# Tuning a nanobody against an ArsR-type protein

The target is a bacterial HTH arsR-type domain-containing protein, or possibly one domain of it.

Target sequence: MPKRVIKSVADLFGVLSNPIRLQIIILLSEGEKDVKEIHEQLGLSSSNVSQHLAILRTHHLVDLRREGTHVFYKLHTKKVIDVIRKAIELFELELSEAEAIREIIDKVRI

Starting nanobody, numbered sequentially like the target: QVQLVETGGGLVQAGGSLRLSCATSGFTLSIFRSGWYRQAPGKERELVASITVGGITKYADSVKGRFTISRDNAKNTISLEMNSLKPDDTAVYYCNIRLLGPDLFDNWGQGTQVTVSS

Co-folded model of the target and the binder:
Amino acid sequence: MPKRVIKSVADLFGVLSNPIRLQIIILLSEGEKDVKEIHEQLGLSSSNVSQHLAILRTHHLVDLRREGTHVFYKLHTKKVIDVIRKAIELFELELSEAEAIREIIDKVRI
Amino acid sequence: QVQLVETGGGLVQAGGSLRLSCATSGFTLSIFRSGWYRQAPGKERELVASITVGGITKYADSVKGRFTISRDNAKNTISLEMNSLKPDDTAVYYCNIRLLGPDLFDNWGQGTQVTVSS
Repeated sequence: MPKRVIKSVADLFGVLSNPIRLQIIILLSEGEKDVKEIHEQLGLSSSNVSQHLAILRTHHLVDLRREGTHVFYKLHTKKVIDVIRKAIELFELELSEAEAIREIIDKVRI
Repeated sequence: QVQLVETGGGLVQAGGSLRLSCATSGFTLSIFRSGWYRQAPGKERELVASITVGGITKYADSVKGRFTISRDNAKNTISLEMNSLKPDDTAVYYCNIRLLGPDLFDNWGQGTQVTVSS
């Protein structure tokens, strides 16, 4: 049981560890978008974006809806945004600690 | 689609107070660093106040103790409460959001004029 859950959580972080996929998720937090909107805003090819969207869909982070010749994507759940927010908060703490250490070093060298 | 709209500027006497509001739409405010900047005529735009994703605030030395930044993620608003206003606070005030830095998802409002008379 614990090994299977740990692997699933690790696989989720593996999916999130790509900068392009993070940017796609952030764009989709604004609302439903088609592939054209996503690749134009990111400055990437539509085939590159489509490959990342397929990965996100396979891991149940996005859903697709077809309307005629258009395919639209949305977040499966906004809970993935909570994960990204906590990761950003953790990164912000890391930066604050590095700044505090630098200030201590500067005071000693006076 | 991404919009930031500032309100609350105007003319006020020195020692007075104003509350600026930035209505945001088209993005998830809670994952962005937010800030207020100002630009007086002939000067460069300067940071007035910022608030991190985690809620840590920073202020320019010239406004510490007088200004307060806040953010309401549920209402999609960023606010700047300005007290004890001085003529030197006269500027156009801009709200801004960005993801960790100026390179990605850096967006600005149109600005609101604050004029402090003596």

All structures and outcomes here are computed, not measured, so real binding may differ.

## Round 1: p.Ile56Arg + p.Pro102Tyr

Q: The starting nanobody has no reliable pose, so its Ile56 (CDR2) and Pro102 (CDR3) have no contacts to assign. What verdict would you give these swaps?

A: Favourable; predicted binding goes up, making this the current lead. Arg56 grazes target Leu93 and Ser96, while Tyr102 rests on target Gln23. Either swap could be responsible.

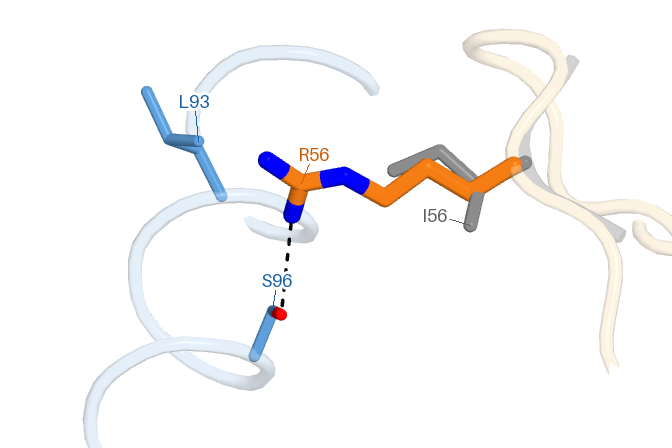
Here p.Ile56Arg is shown with the old side chain gray, the new one orange and target Leu93 and Ser96 blue. Throughout, dashed lines are the polar contacts of just the one model drawn; the text follows the consensus of the predictions, so the two can differ.

## Round 2: p.Thr52Trp

Q: Thr52 in CDR2 packs against target Glu92 and hydrogen-bonds to it. How would you describe this swap's impact on binding?

A: Positive, the prediction says, and Trp52 joins the current lead. It covers target Glu92 and Leu95, while binder Leu104 and Phe105 settle against target Gln23. The broad ring probably buries surface that threonine cannot reach.

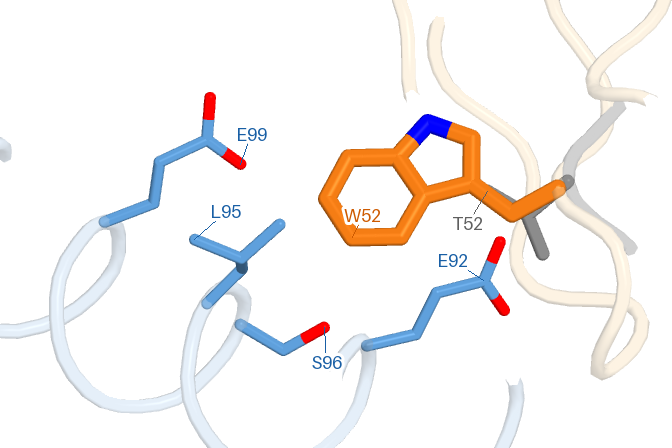
Close-up of p.Thr52Trp with target Glu92, Leu95, Ser96 and Glu99.

## Round 3: p.Thr28Ile

Q: Thr28 in CDR1 leans on target Ile81. Does isoleucine make the nanobody bind better?

A: No, predicted binding stays about the same, so Thr28 remains. Isoleucine touches target Ser29 as well as Ile81, apparently to little benefit.

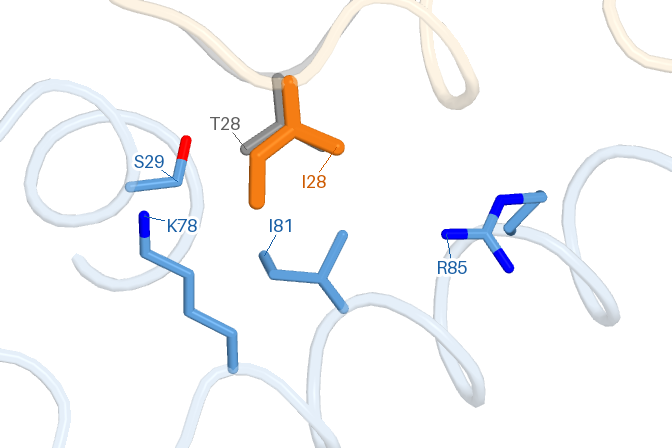
Close-up of p.Thr28Ile with target Ser29, Lys78, Ile81 and Arg85.

## Round 4: p.Leu99Arg

Q: Leu99 in CDR3 sits against target Ile26. How does arginine affect the energetics of binding?

A: They are predicted to become far less favourable, so Leu99 stays. Arg99 forms a salt bridge with target Glu30, but binder Val2, Leu100 and Leu104 lose contacts with target Glu30, Phe91 and Gln23, respectively. Leucine's snug nonpolar fit seems worth more than the charge pair.

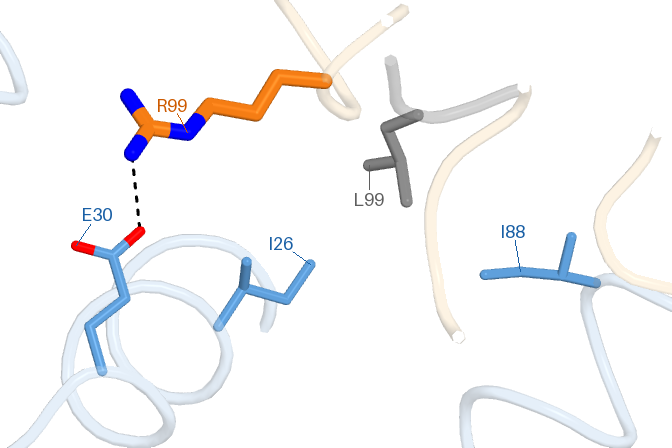
Close-up of p.Leu99Arg with target Ile26, Glu30 and Ile88.

## Round 5: p.Lys58Ile

Q: Lys58 in CDR2 makes a salt bridge with target Glu99. What is your verdict on isoleucine here?

A: Favourable; modelled binding rises, and Ile58 enters the current lead. The pose shifts, with Ile58 against target Ile104. Binder Arg33 gains a salt bridge to target Glu103, and Leu47 packs against target Glu103 and Ile104. This nonpolar patch and new charge pair likely outweigh the old bridge and the contacts Val53 and Arg56 give up.

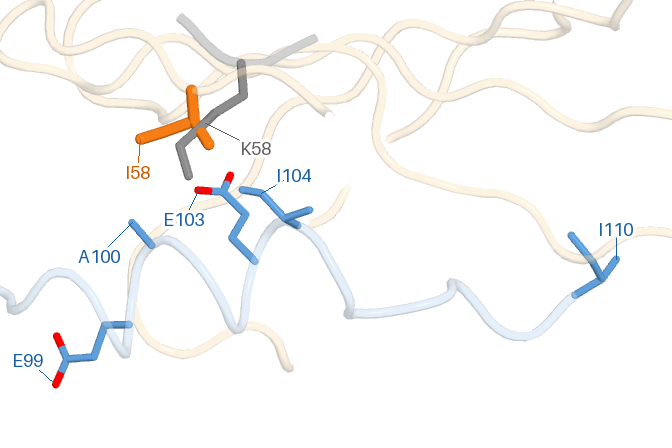
Close-up of p.Lys58Ile with target Glu99, Ala100, Glu103 and Ile104.

## Round 6: p.Leu100Tyr + p.Tyr102Phe

Q: In CDR3, Leu100 nestles against target Ile88 and Phe91, while Tyr102 now only brushes target Arg102. What impact does this pair have?

A: Negative, by prediction, and neither is kept. Tyr100 retains both partners and adds packing and a hydrogen bond with target Glu92, while Phe102 meets target Gln23. These contacts don't explain the decline or single out either swap.

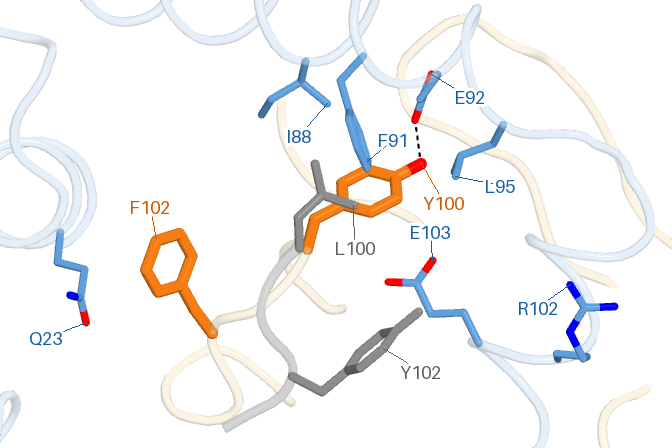
Close-up of p.Leu100Tyr + p.Tyr102Phe with target Gln23, Ile88, Phe91, Glu92 and Arg102.

## Round 7: p.Trp52Leu

Q: Trp52 now spans target Glu92, Leu95 and Ala100 and hydrogen-bonds to Glu103. Does leucine bind better?

A: No, it is predicted to bind worse, so Trp52 stays. Leu52 reaches only target Glu92, and binder Arg33, Leu47 and Ser50 all lose hold of target Glu103. Tryptophan's size and ring NH probably organise this cluster.

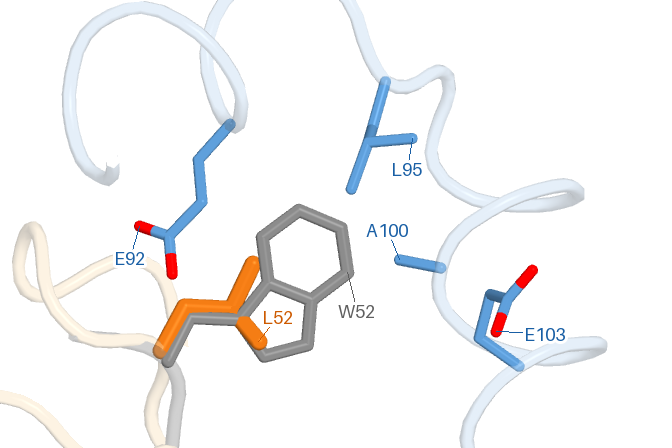
Close-up of p.Trp52Leu with target Glu92, Leu95, Ala100 and Glu103.

## Round 8: p.Leu104Ile

Q: The binder's Leu104, in CDR3, rests on target Gln23. How does its isomer affect the favourability of binding?

A: It is essentially unaffected in the model, and the current lead stands. The isoleucine meets target Leu42 and Tyr102 picks up target Gln23, while Leu99 and Leu100 lose their packing. Gains and losses may cancel.

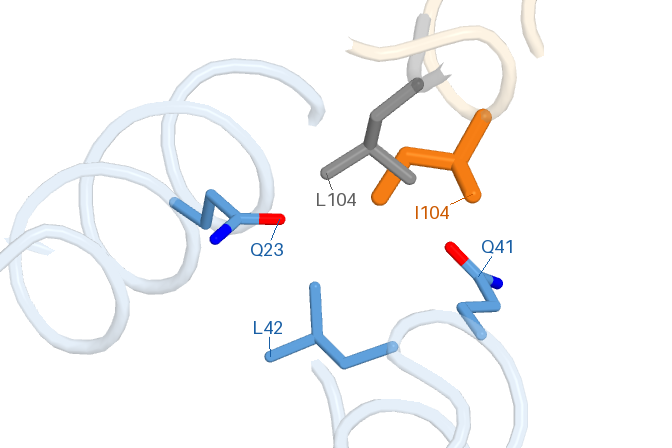
Close-up of p.Leu104Ile with target Gln23, Gln41 and Leu42.

## Round 9: p.Thr28Leu + p.Trp52Ser

Q: Thr28 touches target Ile81, and Trp52 engages target Glu92, Leu95, Ala100 and Glu103. What verdict does this pair get?

A: Very unfavourable; predicted binding drops sharply, and both are discarded. Leu28 touches target Ser29 and Ile81, while Ser52 makes just a hydrogen bond to target Glu92. The cluster around target Glu103 unravels as in round 7, which suggests the missing tryptophan matters, though neither swap is isolated.

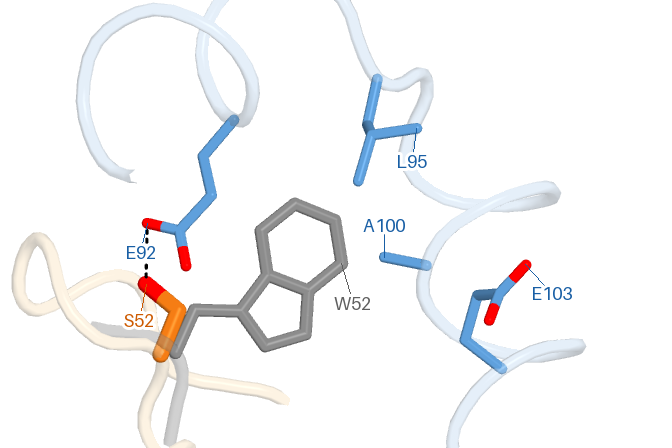
Close-up of p.Trp52Ser with target Glu92, Leu95, Ala100 and Glu103.

## Round 10: p.Arg98Gln + p.Leu99Ile

Q: In CDR3, Arg98 skims target Val108 and Leu99 contacts target Ile26. How would you describe the impact of these swaps?

A: Strongly negative, the model says, so neither stays. Gln98 meets target Lys107, and Ile99 packs against target Ile26 and Ile88. Farther off, binder Leu47, Ser50 and Trp52 lose their contacts with target Glu103. That loss may be the cost, but either swap could cause it.

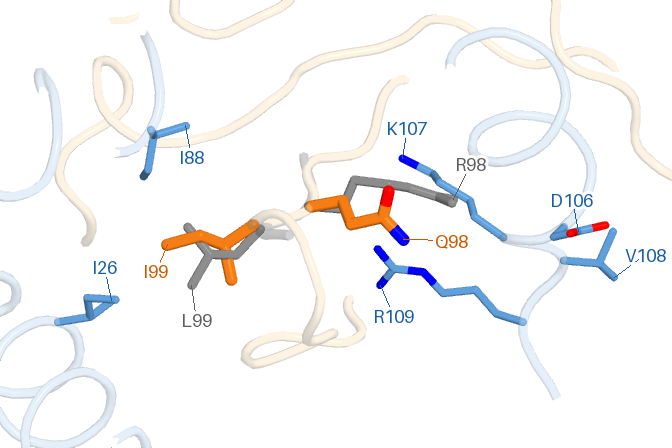
Close-up of p.Arg98Gln + p.Leu99Ile with target Ile26, Ile88, Lys107 and Val108.

## Round 11: p.Phe105Gly

Q: Phe105 in CDR3 lies across target Gln23, Ile26 and Leu27. Does glycine improve binding?

A: No, predicted binding is far worse, so Phe105 stays. Glycine makes no lasting contact. Removing the ring probably uncovers a largely nonpolar patch and may loosen the loop.

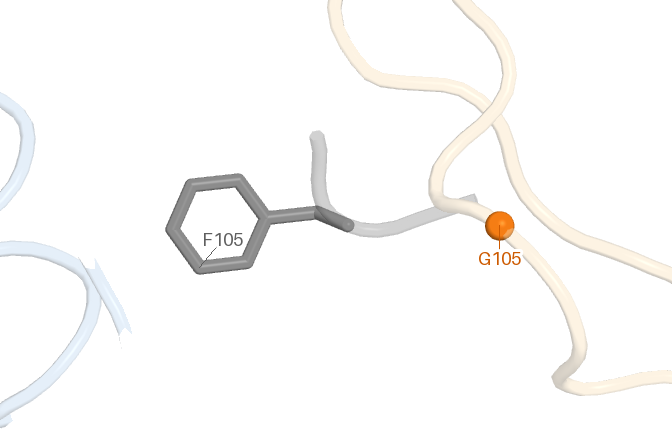
Close-up of p.Phe105Gly, with the old binder laid onto the new pose and no target residue near enough to draw.

## Round 12: p.Ser30Glu + p.Leu99Thr

Q: Ser30 in CDR1 touches and hydrogen-bonds to target Arg85, while Leu99 sits on target Ile26. What happens to the energetics with both swapped?

A: They are computed to become far less favourable, and the pair is dropped. Glu30 forms a salt bridge with target Arg85 but lies near the like-charged target Asp82. Thr99 has no stable contact, and Phe105 slips off target Ile26 and Leu27. Repulsion, lost packing or both could be responsible.

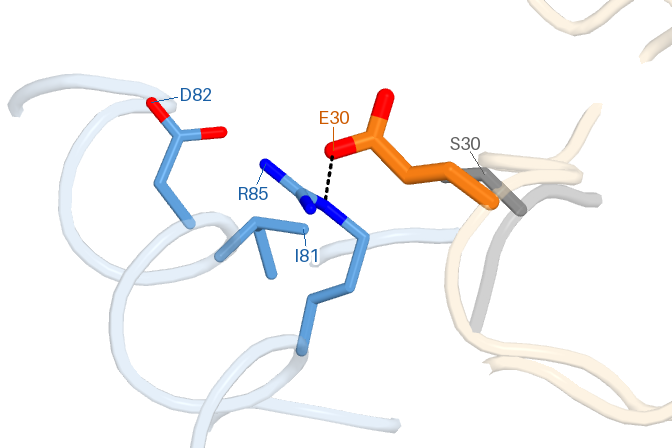
Close-up of p.Ser30Glu with target Ile81, Asp82 and Arg85.

## Round 13: p.Ile31Met

Q: Ile31 in CDR1 fits against target Ile26 and Arg85. What is the verdict on methionine?

A: Unfavourable; predicted binding falls, so Ile31 stays. Met31 keeps target Ile26 and reaches Ile81 and Ile84, but leaves Arg85. The site may prefer a compact, branched side chain.

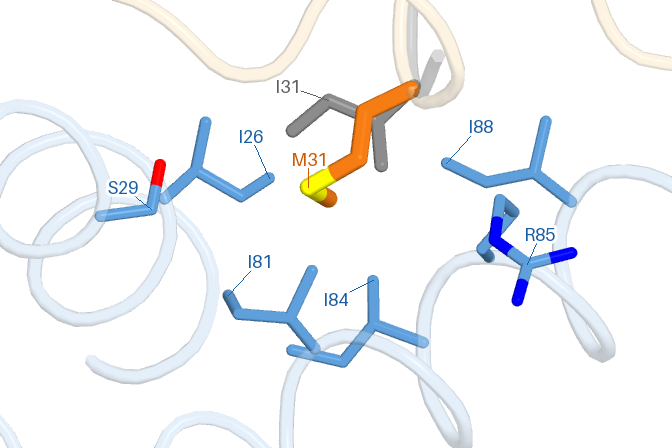
Close-up of p.Ile31Met with target Ile26, Ile81, Ile84 and Arg85.

## Round 14: p.Arg56Ile + p.Ile58Lys

Q: Arg56 now forms a salt bridge with target Glu97, and Ile58 packs against target Ile104. What is the impact of restoring both starting residues?

A: Negative, by prediction, so the current lead holds. Ile56 only grazes target Glu92 and Ser96, and Lys58 regains target Glu99. The pose shifts, undoing the Arg33 and Leu47 contacts gained in round 5. That implicates position 58, though the lost Arg56 bridge may contribute.

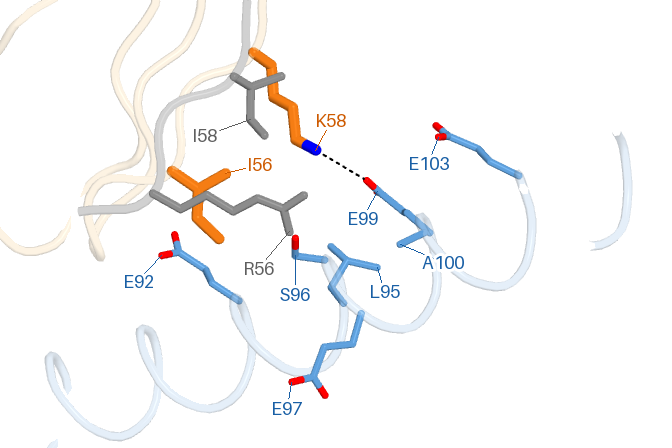
Close-up of p.Arg56Ile + p.Ile58Lys with target Glu92, Ser96, Glu97 and Glu99.

## Round 15: p.Gly26Val

Q: Gly26 in CDR1 makes only glancing contact with target Glu30. Does valine bind better?

A: No, it is expected to bind worse, and Gly26 stays. Val26 and Phe27 both pack against target Glu30, and Thr28 hydrogen-bonds to target Ser29, but Leu100 loses target Ile88. The contacts offer no clear explanation; perhaps the loop needs glycine's flexibility.

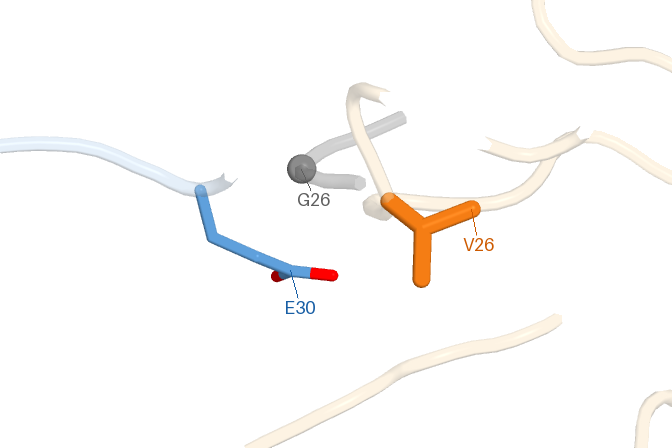
Close-up of p.Gly26Val with target Glu30.

## Round 16: p.Tyr102Thr

Q: The binder's Tyr102 just brushes target Arg102. How does threonine affect the favourability of binding?

A: Hardly at all in the prediction, so Tyr102 remains. Thr102 makes no steady contact, and Leu100 loses target Ile88. The ring seems to contribute little in this pose.

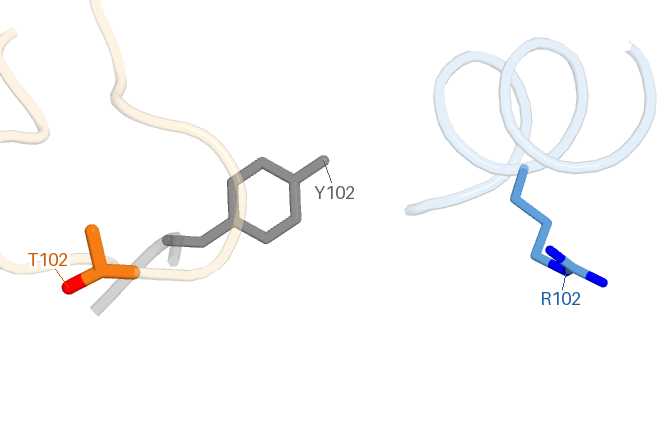
Close-up of p.Tyr102Thr with target Arg102.

## Round 17: p.Val53Glu

Q: Val53 in CDR2 packs against target Ile88, and its backbone hydrogen-bonds to target Glu92. What verdict would you give glutamate?

A: Very unfavourable; predicted binding falls steeply, and Val53 stays. No reliable pose emerges. Judging from the current lead, the new charge would sit against a nonpolar residue and near target Glu89 and Glu92, which likely repel it.

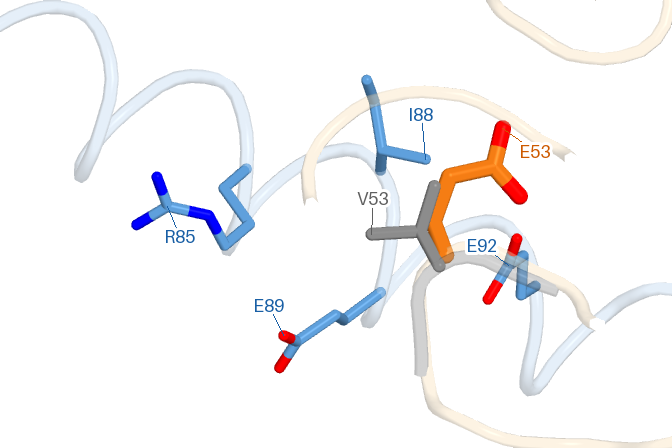
Close-up of p.Val53Glu laid onto the earlier design's pose, with target Arg85, Ile88, Glu89 and Glu92.

## Round 18: p.Arg33Ala + p.Tyr102Pro

Q: Arg33 in CDR1 forms a salt bridge with target Glu103, while Tyr102 lightly touches target Arg102. How would you describe this pair's impact?

A: Strongly negative in the model, and neither is kept. The variant has no dependable pose. Losing the bridge is a plausible cause, since position 102 tolerates threonine, but proline could also distort CDR3.

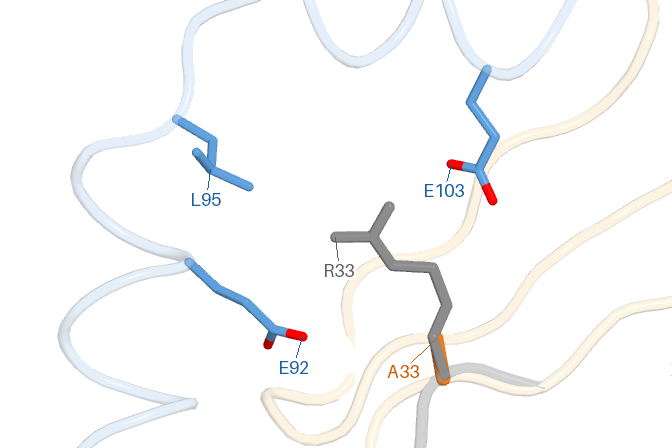
Close-up of p.Arg33Ala laid onto the earlier design's pose, with target Glu92, Leu95 and Glu103.

## Round 19: p.Ile31Phe

Q: Ile31 rests against target Ile26 and Arg85. Does phenylalanine bind better?

A: No, predicted binding is far worse, so Ile31 stays. Phe31 touches target Ile26, Ser29, Ile81, Ile84 and Ile88 but, like methionine, loses Arg85. The rigid ring is probably too bulky to sit well here.

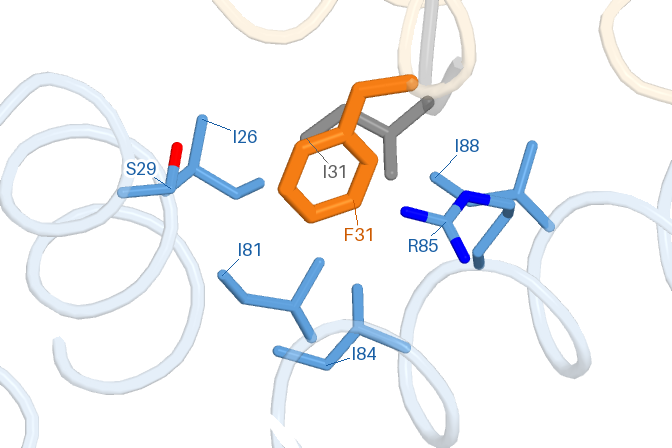
Close-up of p.Ile31Phe with target Ile26, Ser29, Ile81, Ile84 and Ile88.

## What this target wants

The best design comes from round 5 and carries p.Thr52Trp + p.Ile56Arg + p.Lys58Ile + p.Pro102Tyr. It is predicted to bind far better than the start, with moderate confidence in its interface.

Final sequence: QVQLVETGGGLVQAGGSLRLSCATSGFTLSIFRSGWYRQAPGKERELVASIWVGGRTIYADSVKGRFTISRDNAKNTISLEMNSLKPDDTAVYYCNIRLLGYDLFDNWGQGTQVTVSS

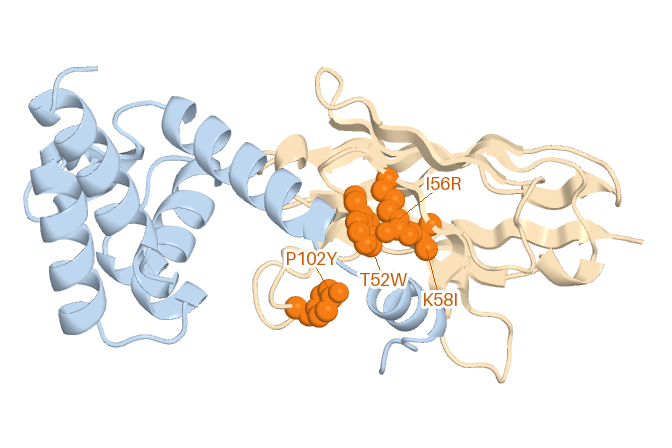
The final complex, with the target pale blue, the binder pale orange and side chains that differ from the start as orange spheres.

The predictions favour a large aromatic at binder position 52, covering target Glu92, Leu95 and Ala100 and joining binder Arg33 and Ser50 in bonding to target Glu103. Nearby, they favour a nonpolar residue at 58 against target Ile104, with binder Arg56 pairing with target Glu97.

On the patch formed by target Ile26, Leu27, Ile88 and Phe91, they favour well-fitted nonpolar side chains: the binder's Ile31, Val53, Leu99, Leu100 and Phe105. Binder positions 28, 102 and 104 tolerate the single swaps tried.

The predictions argue against shrinking 52 or 105, enlarging 26 or 31, and putting charge at 53 or 99. Extra contacts or a new salt bridge are a poor trade when they disturb that nonpolar packing or the cluster around target Glu103.